Reading a nanobody interface on a DUF4351 domain

The surface this nanobody covers is formed by two helical stretches and the loops that follow them, on a DUF4351 domain-containing protein from Candidatus Scybalocola faecigallinarum. It mixes hydrophobic and polar side chains with exposed backbone.

Target sequence: MLLELMLKDERQEGLLAGRREDIFQLLEMCGEIPEDIRSKINAQTDENVLKKWHIAAAKASSVDEFRDHMQ

Starting nanobody: QVQLQESGGGLVQPGGSLRLSCAASGSIFSINKAGWYRQAPGKQREQVATIAGDGSTKYADSVKGRFTISRDNAKNTVYLQMNSLKPEDTAVYYCNALVVDSDGDYHLSWGQGTQVTVSS

In silico complex, binder last:
């Protein structure tokens, strides 16, 4: 039970880190990522919000366009 | 399954030119945003050039005026034209691209890399 909870926590954190990295990669193709945006992405722990931001980063043509979808 | 393959690397003298190609294969509808990245031995991978979905481009300061990124969606290929090459451009060059497949799904993919060596 304890080991299963620890492995589940590690899997969840790995999934979140992977989603954040994909968002950063997509945004860096558009321009420099402002520190406030980077901080918000790194602080986000809700998987559904990170998924929404991942889709927004894929579709955005600029970091400003992405910022509009963060709200 | 979407795959990216780089080509066009090689050995070149300082001041020379190379054109890298990154071809997407599989069930491809289009290439959206894309970028060229490089990694020299013992260094972190760095962004060299990017092209956004709308066609706007961005370059690292070290390559501005010498390198040009372009995209040709008729050929599902991204290019890097490298002019006035310097020894410090020596690295493995990687393509990273957001590809839209024939079902309309987005895939962020990396190529395998192509070696560029600039040496006298």
């Amino acid at each position: 039970m304890l080991l299963e909870l620890m492995l589940k926590d590690e899997r969840q954190e790995g999934l979140l880190a992977g989603r954040r990295e994909d968002i950063f990669q997509l945004l860096e193709m558009c321009g420099e990522i402002p520190e406030d945006i980077r901080s918000k992405i790194n602080a986000q722990t809700d998987e559904n919000v990170l998924k929404k931001w991942h889709i927004a980063a894929a579709k955005a043509s600029s970091v400003d366009e992405f910022r509009d979808h963060m709200q | 399954q979407v795959q990216l393959q780089e080509s066009g690397g090689g050995l070149v003298q300082p001041g020379g030119s190379l054109r890298l190609s990154c071809a997407a294969s599989g069930s491809i509808f289009s290439i959206n945003k894309a970028g060229w990245y490089r990694q020299a031995p013992g260094k972190q991978r760095e962004q060299v050039a990017t092209i956004a979905g709308d066609g706007s481009t961005k370059y690292a300061d070290s390559v501005k005026g010498r390198f040009t990124i372009s995209r040709d969606n008729a050929k599902n290929t991204v290019y890097l034209q490298m002019n006035s090459l310097k020894p410090e451009d020596t690295a493995v060059y990687y393509c990273n691209a957001l590809v839209v497949d024939s079902d309309g799904d987005y895939h962020l993919s990396w190529g395998q890399g192509t070696q560029v060596t600039v040496s006298s």

Residues are numbered sequentially along each chain, without an antibody numbering scheme. On the target, one stretch runs from Q25 to C30 and the other from H54 to K59, followed by A60 and S61. All structures and binding effects here are computed, not measured. Every substitution is in the binder, and each design is built on and compared with the template, the best design so far.

The first design is Y106F, in CDR3, where the tyrosine rests against target A58. The variant's predicted interaction keeps about the strength of the template, which stays unchanged. The phenylalanine touches target A58 and K59, suggesting that the hydroxyl contributes little.

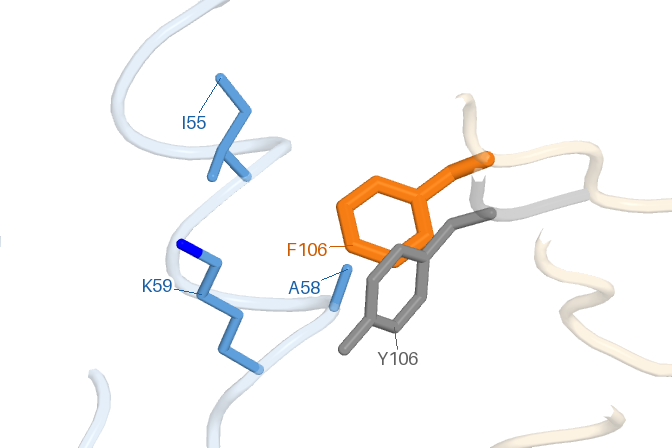
Y106F beside target I55, A58 and K59, with the old side chain gray, the new one orange and target residues blue. Throughout, dashed lines are the polar contacts of just the one model drawn; a bond that most other predictions lack is treated as absent in the text.

Next comes T50Q+N96V+L98K. Binder T50 hydrogen-bonds to the backbone of target M29, N96 hydrogen-bonds to target Q25, and L98 lies against target L26 and A58. With the template as the baseline, the combination lowers predicted affinity. No reliable pose emerges. Placing a charge on a hydrophobic patch could be costly, but the substitutions cannot be judged separately.

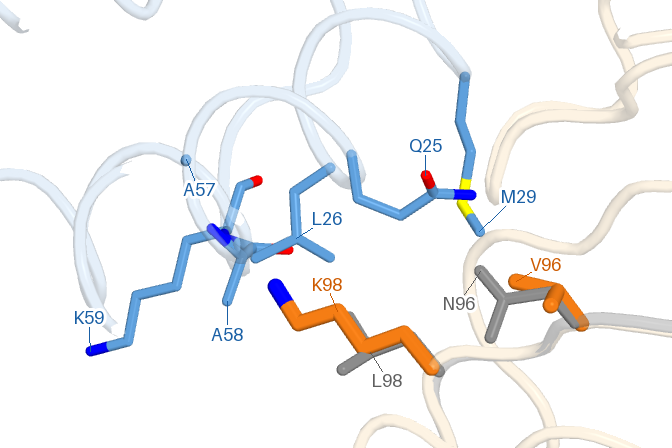
L98K and N96V laid onto the earlier pose, near target Q25, L26, M29 and A58.

In A34P+A52L+Y106F, both alanines graze target M29, binder A52 also grazes target S61, and the tyrosine meets target A58. Under these substitutions, predicted binding is worse, and the binder cannot be placed with confidence. Since Y106F was neutral alone, suspicion falls on the others; proline may distort the strand supporting CDR1.

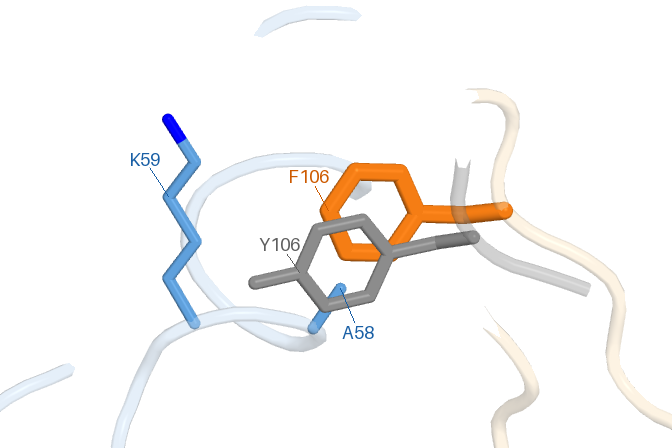
Y106F laid onto the earlier pose, beside target A58 and K59.

K33W+G35V+L108W replaces a CDR1 lysine that lies on target L26 and M29 and hydrogen-bonds to the backbone of target A57, A58 and A60. Binder G35 brushes target M29, and L108 contacts target Q25 and L26. In the predictions, this set appears to compromise binding. The pose is uncertain, though tryptophan seems unlikely to reproduce the lysine's backbone bonds.

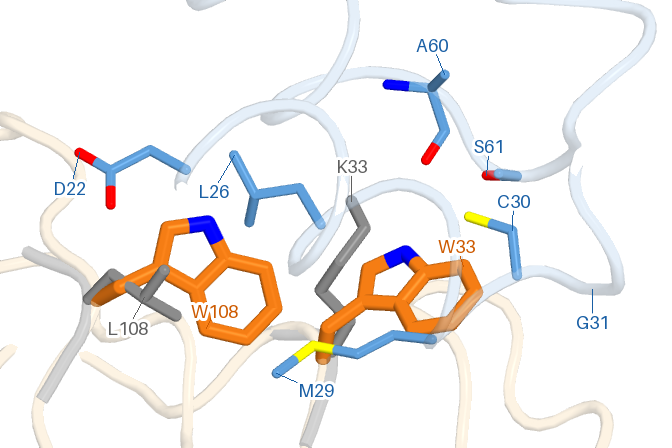
K33W and L108W laid onto the earlier pose, near target D22, L26, M29 and A60.

K33R+A52F+Y106F changes that same lysine, the alanine near target M29 and S61, and the tyrosine on target A58. The modelled interaction gains strength, and this design becomes the template. Binder R33 keeps the backbone bonds and adds one to target L26, F52 covers target M29, C30 and S61, and F106 meets target I55 and A58. Binder Q47 and K58 gain bonds to the backbone of target M29 and C30, respectively, while binder Y37 and N96 lose theirs to target Q25. Arginine plausibly suits the free carbonyls at the helix ends, and phenylalanine may fill space that alanine left, but neither is tested alone.

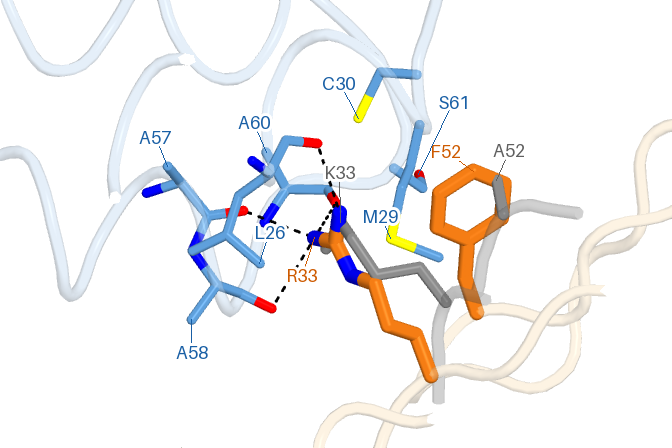
K33R and A52F with target L26, M29, C30, A57, A58, A60 and S61.

N32S shortens a CDR1 residue that only skims target A58. Relative to the template, it raises predicted affinity and is carried forward. Serine also only skims that alanine, while binder K58 gains packing on target C30 and R33 loses packing on target A58. These shifts do not clearly explain the gain.

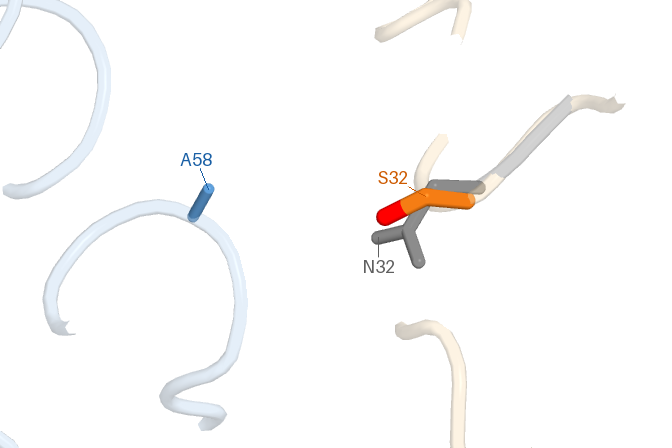
N32S beside target A58.

In T50P+N96M+L98I, the threonine and asparagine now make only glancing contact with target M29, and the leucine sits on target L26 and A58. Predicted binding is much worse, with no dependable pose. Proline may disrupt the CDR2 strand, although any of the substitutions could contribute.

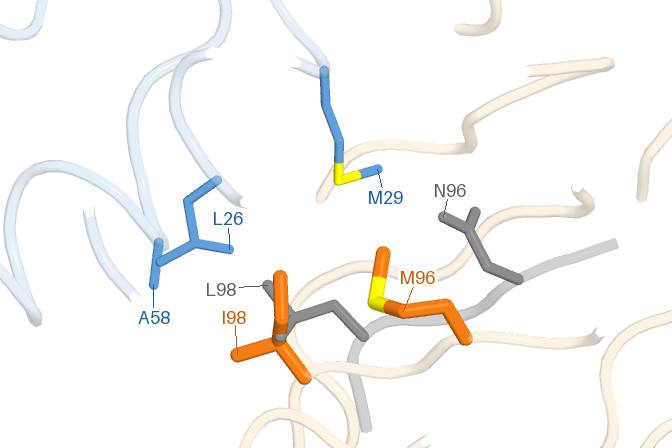
L98I and N96M near target L26, M29 and A58.

R33Q replaces the arginine that lies across target M29 and bonds to the backbone of target L26, A57, A58 and A60. In the calculations, it appears to compromise binding severely, and no convincing pose remains. Glutamine can donate hydrogen bonds, but it is shorter and uncharged, and probably cannot bridge both helices.

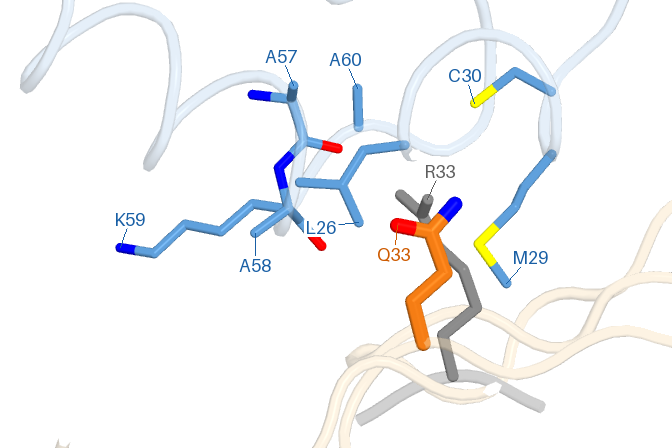
R33Q near target L26, M29, A57, A58 and A60.

R33I puts a branched hydrocarbon in place of the same backbone-binding arginine. The predicted interaction loses a great deal of strength, again without a trustworthy pose. Isoleucine might pack on target M29, but its side chain offers the carbonyls no hydrogen bonds.

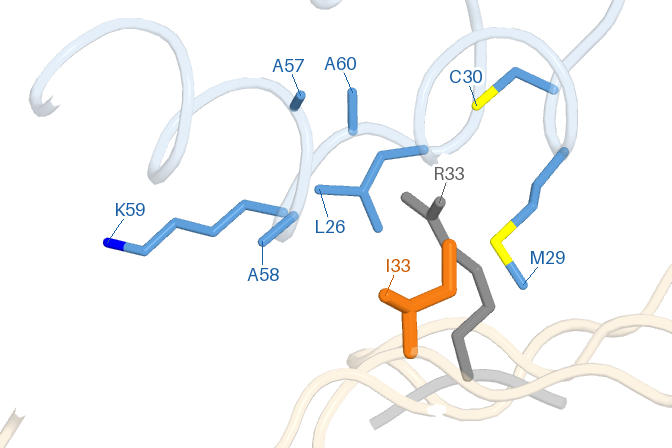
R33I near target L26, M29, A57, A58 and A60.

D54R reverses the charge of a CDR2 residue that lightly touches target S61. Against the template, it lowers predicted affinity. Yet the arginine bonds to target S61 and the backbone of target K59, and forms a salt bridge with target E65, while binder Q47 loses packing on target M29. The contacts do not account well for the result; such polar pairs may not repay the cost of shedding water.

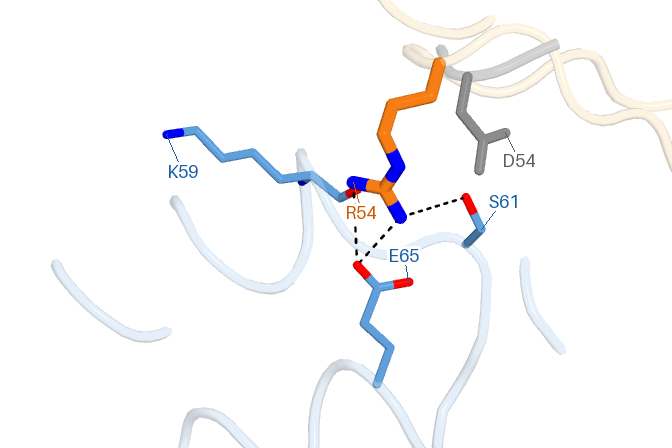
D54R with target K59, S61 and E65.

R33F+G35M+L108H replaces the arginine bonded to both target helices, the glycine near target M29 and the leucine on target Q25. Under this combination, predicted binding is much worse. The binder adopts a different pose, with F33 on target H54 and A58, M35 on target L26 and A58, and H108 bonded to target D22 and H54. These contacts apparently cannot replace the arginine's network.

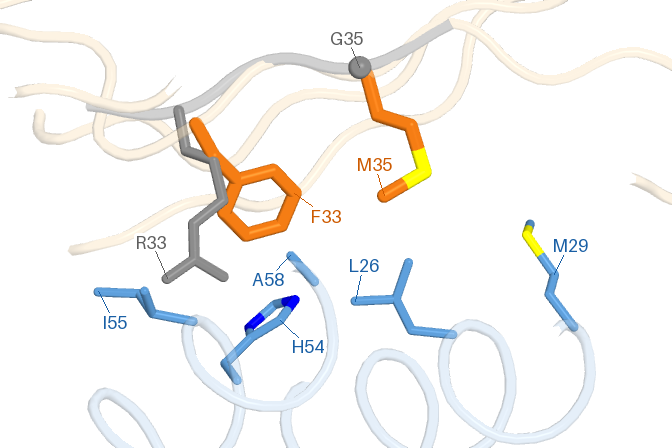
R33F and G35M with the old binder laid onto the new pose, near target L26, M29, H54 and A58.

T50S removes a methyl group from a residue in marginal contact with target M29. By prediction, it appears to compromise binding badly, leaving no reliable pose. So light a contact hardly explains this; the branched side chain may support the binder's own structure.

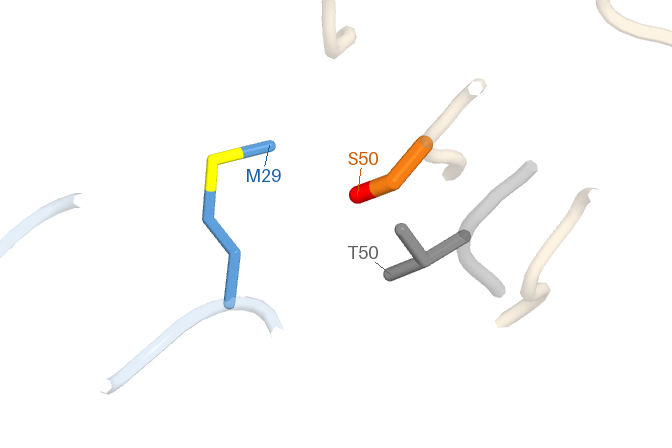
T50S beside target M29.

N96R lengthens a CDR3 residue that just brushes target M29. The variant's computed interaction gains strength, making it the new template. The arginine packs against target Q25 and hydrogen-bonds to it, and binder L108 regains target L26, although binder K58 loses packing on target C30. The longer reach probably restores the link that the asparagine had lost.

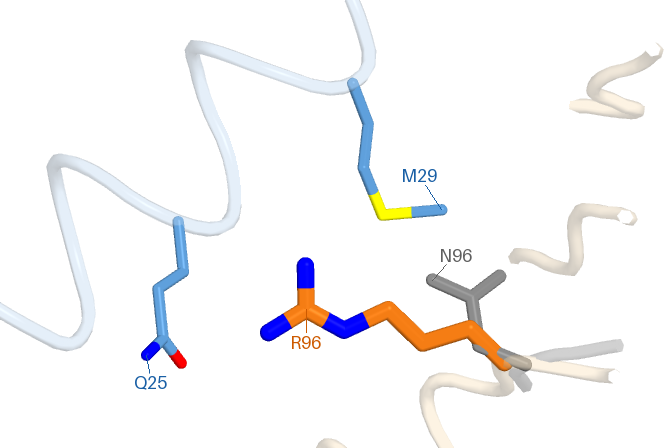
N96R with target Q25 and M29.

F52I+R96A+L98V shrinks the side chains that meet target C30 and S61, target Q25, and target L26 and A58, respectively. Compared with the template, it sharply lowers predicted affinity, and the pose is unresolved. Alanine cannot make the arginine's bond, and reduced packing may add to the loss.

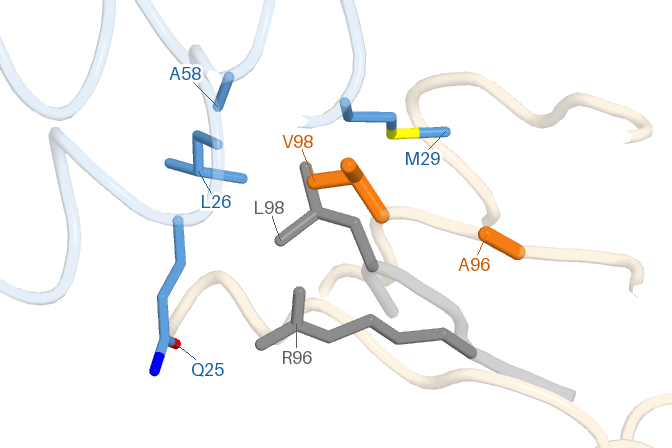
L98V and R96A near target Q25, L26, M29 and A58.

R33S+D54T+R96H+L108Q replaces the arginines bonded to the target backbone and to target Q25, the aspartate near target S61, and the leucine on target Q25 and L26. With these changes, predicted binding is far worse, and no pose is credible. Losing both long hydrogen-bond donors is a likely cause, though it is not isolated.

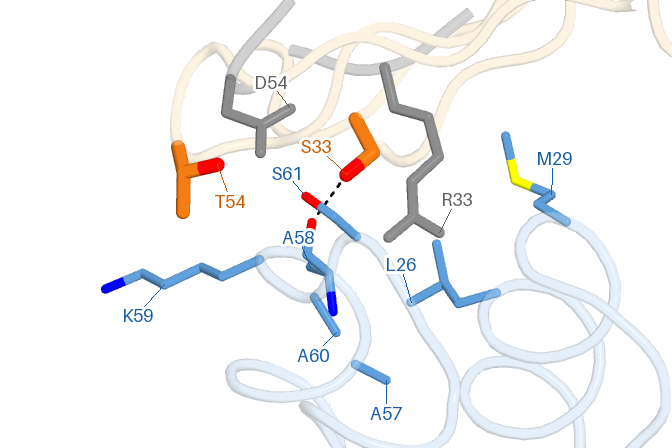
R33S and D54T near target L26, M29, A58, A60 and S61.

In A34G+T50I+L98V+V100L, the alanine and threonine graze target M29, the leucine contacts target L26 and A58, and the valine has no steady target contact. In the modelling, the set appears to boost binding, and it becomes the template. Binder V98 keeps the leucine's partners, I50 still grazes target M29, G34 and L100 make no lasting contact, and F106 gains target K59. The contacts leave the gain largely unexplained. Still, L98V is evidently tolerable here, and isoleucine retains the branching that T50S removed.

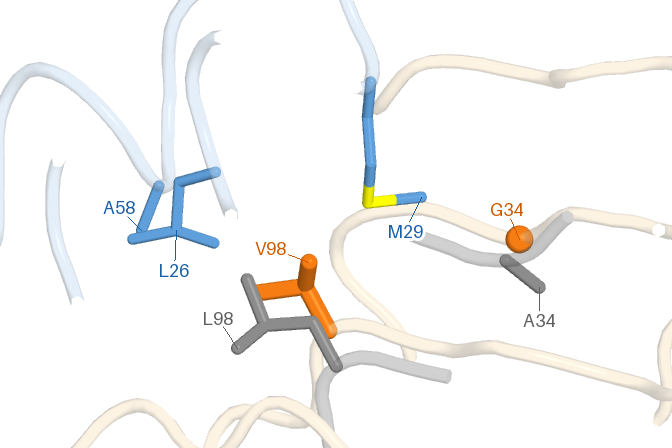
L98V and A34G near target L26, M29 and A58.

R33L+R96F+F106W+L108W replaces the arginines bonded to the target backbone and target Q25, the phenylalanine on target A58 and K59, and the leucine on target Q25 and L26. The predicted interaction loses much of its strength, with no secure pose. Hydrophobic bulk seems a poor exchange for the arginines' hydrogen bonds.

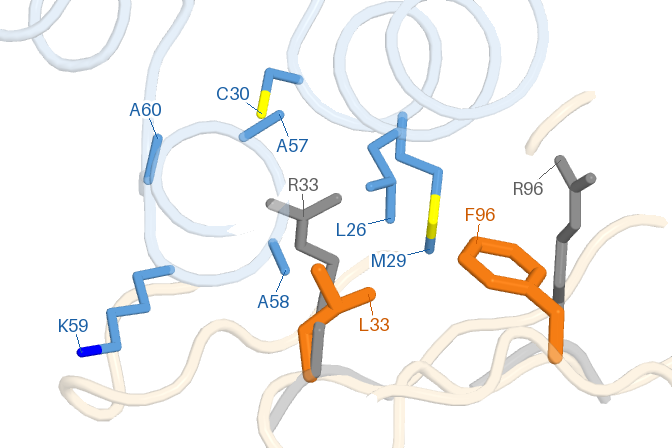
R33L and R96F laid onto the earlier pose, near target L26, M29, A57 and A60.

R33L alone changes the arginine that now bonds to the backbone of target L26, A57 and A60 and lies on target M29. From the template's baseline, it greatly lowers predicted affinity, and the pose is again uncertain. This substitution could suffice to explain the preceding loss, and like R33Q and R33I it points to a need for a long, charged donor.

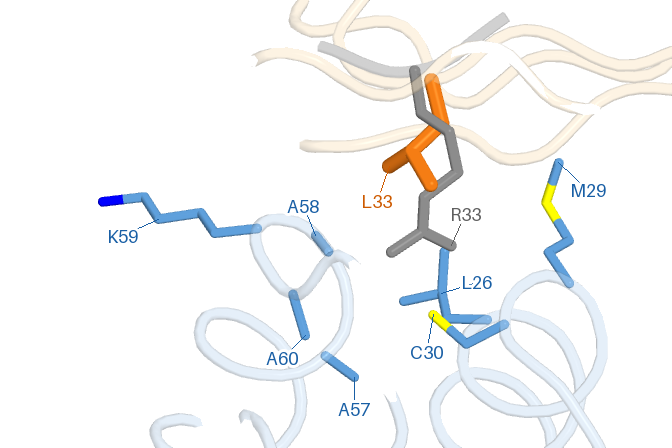
R33L near target L26, M29, A57 and A60.

F106Y returns the hydroxyl to the ring on target A58 and K59. Under this substitution, predicted binding is essentially unaffected, and the template stands. Tyrosine keeps both contacts and adds target I55, again suggesting that the hydroxyl matters little.

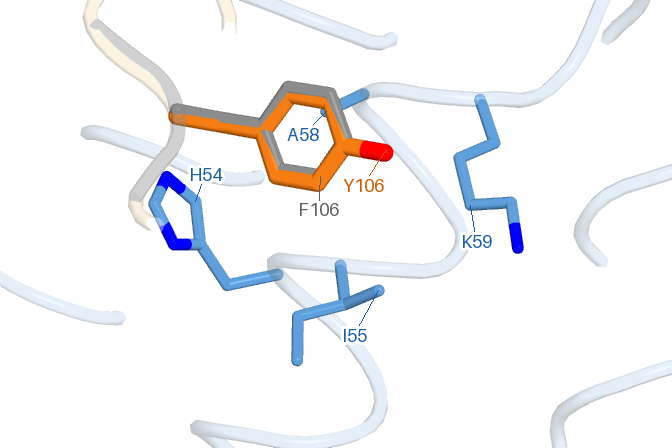
F106Y beside target H54, I55, A58 and K59.

The best design overall carries N32S+K33R+A34G+T50I+A52F+N96R+L98V+V100L+Y106F. It is predicted to bind far better than the starting nanobody, with a confidently modelled interface.

Final sequence: QVQLQESGGGLVQPGGSLRLSCAASGSIFSISRGGWYRQAPGKQREQVAIIFGDGSTKYADSVKGRFTISRDNAKNTVYLQMNSLKPEDTAVYYCRAVVLDSDGDFHLSWGQGTQVTVSS

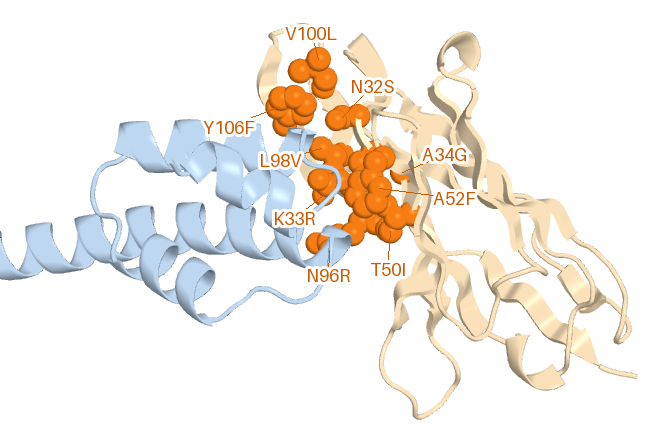
The final complex, with the target pale blue, the binder pale orange and side chains that differ from the start as orange spheres.

The predictions favor a binder that supplies hydrogen bonds to the target's helix ends. Arginine at binder position 33 is central, reaching the backbone of target L26, A57 and A60, and arginine at 96 reaches target Q25. In the final model, binder S32, Q47 and K58 add bonds to the backbone of target A58, M29 and C30, respectively, and binder D54 bonds to target S61.

Around these bonds, the favored design has hydrophobic packing: binder F52 on target C30 and S61, V98 on target L26 and A58, L108 on target Q25 and L26, and phenylalanine or tyrosine at 106 on target A58 and K59. Position 50 seems to suit a branched side chain, threonine or isoleucine. The predictions argue against uncharged residues at binder position 33, serine at 50 and arginine at 54, and, less directly, against proline at 34 or 50.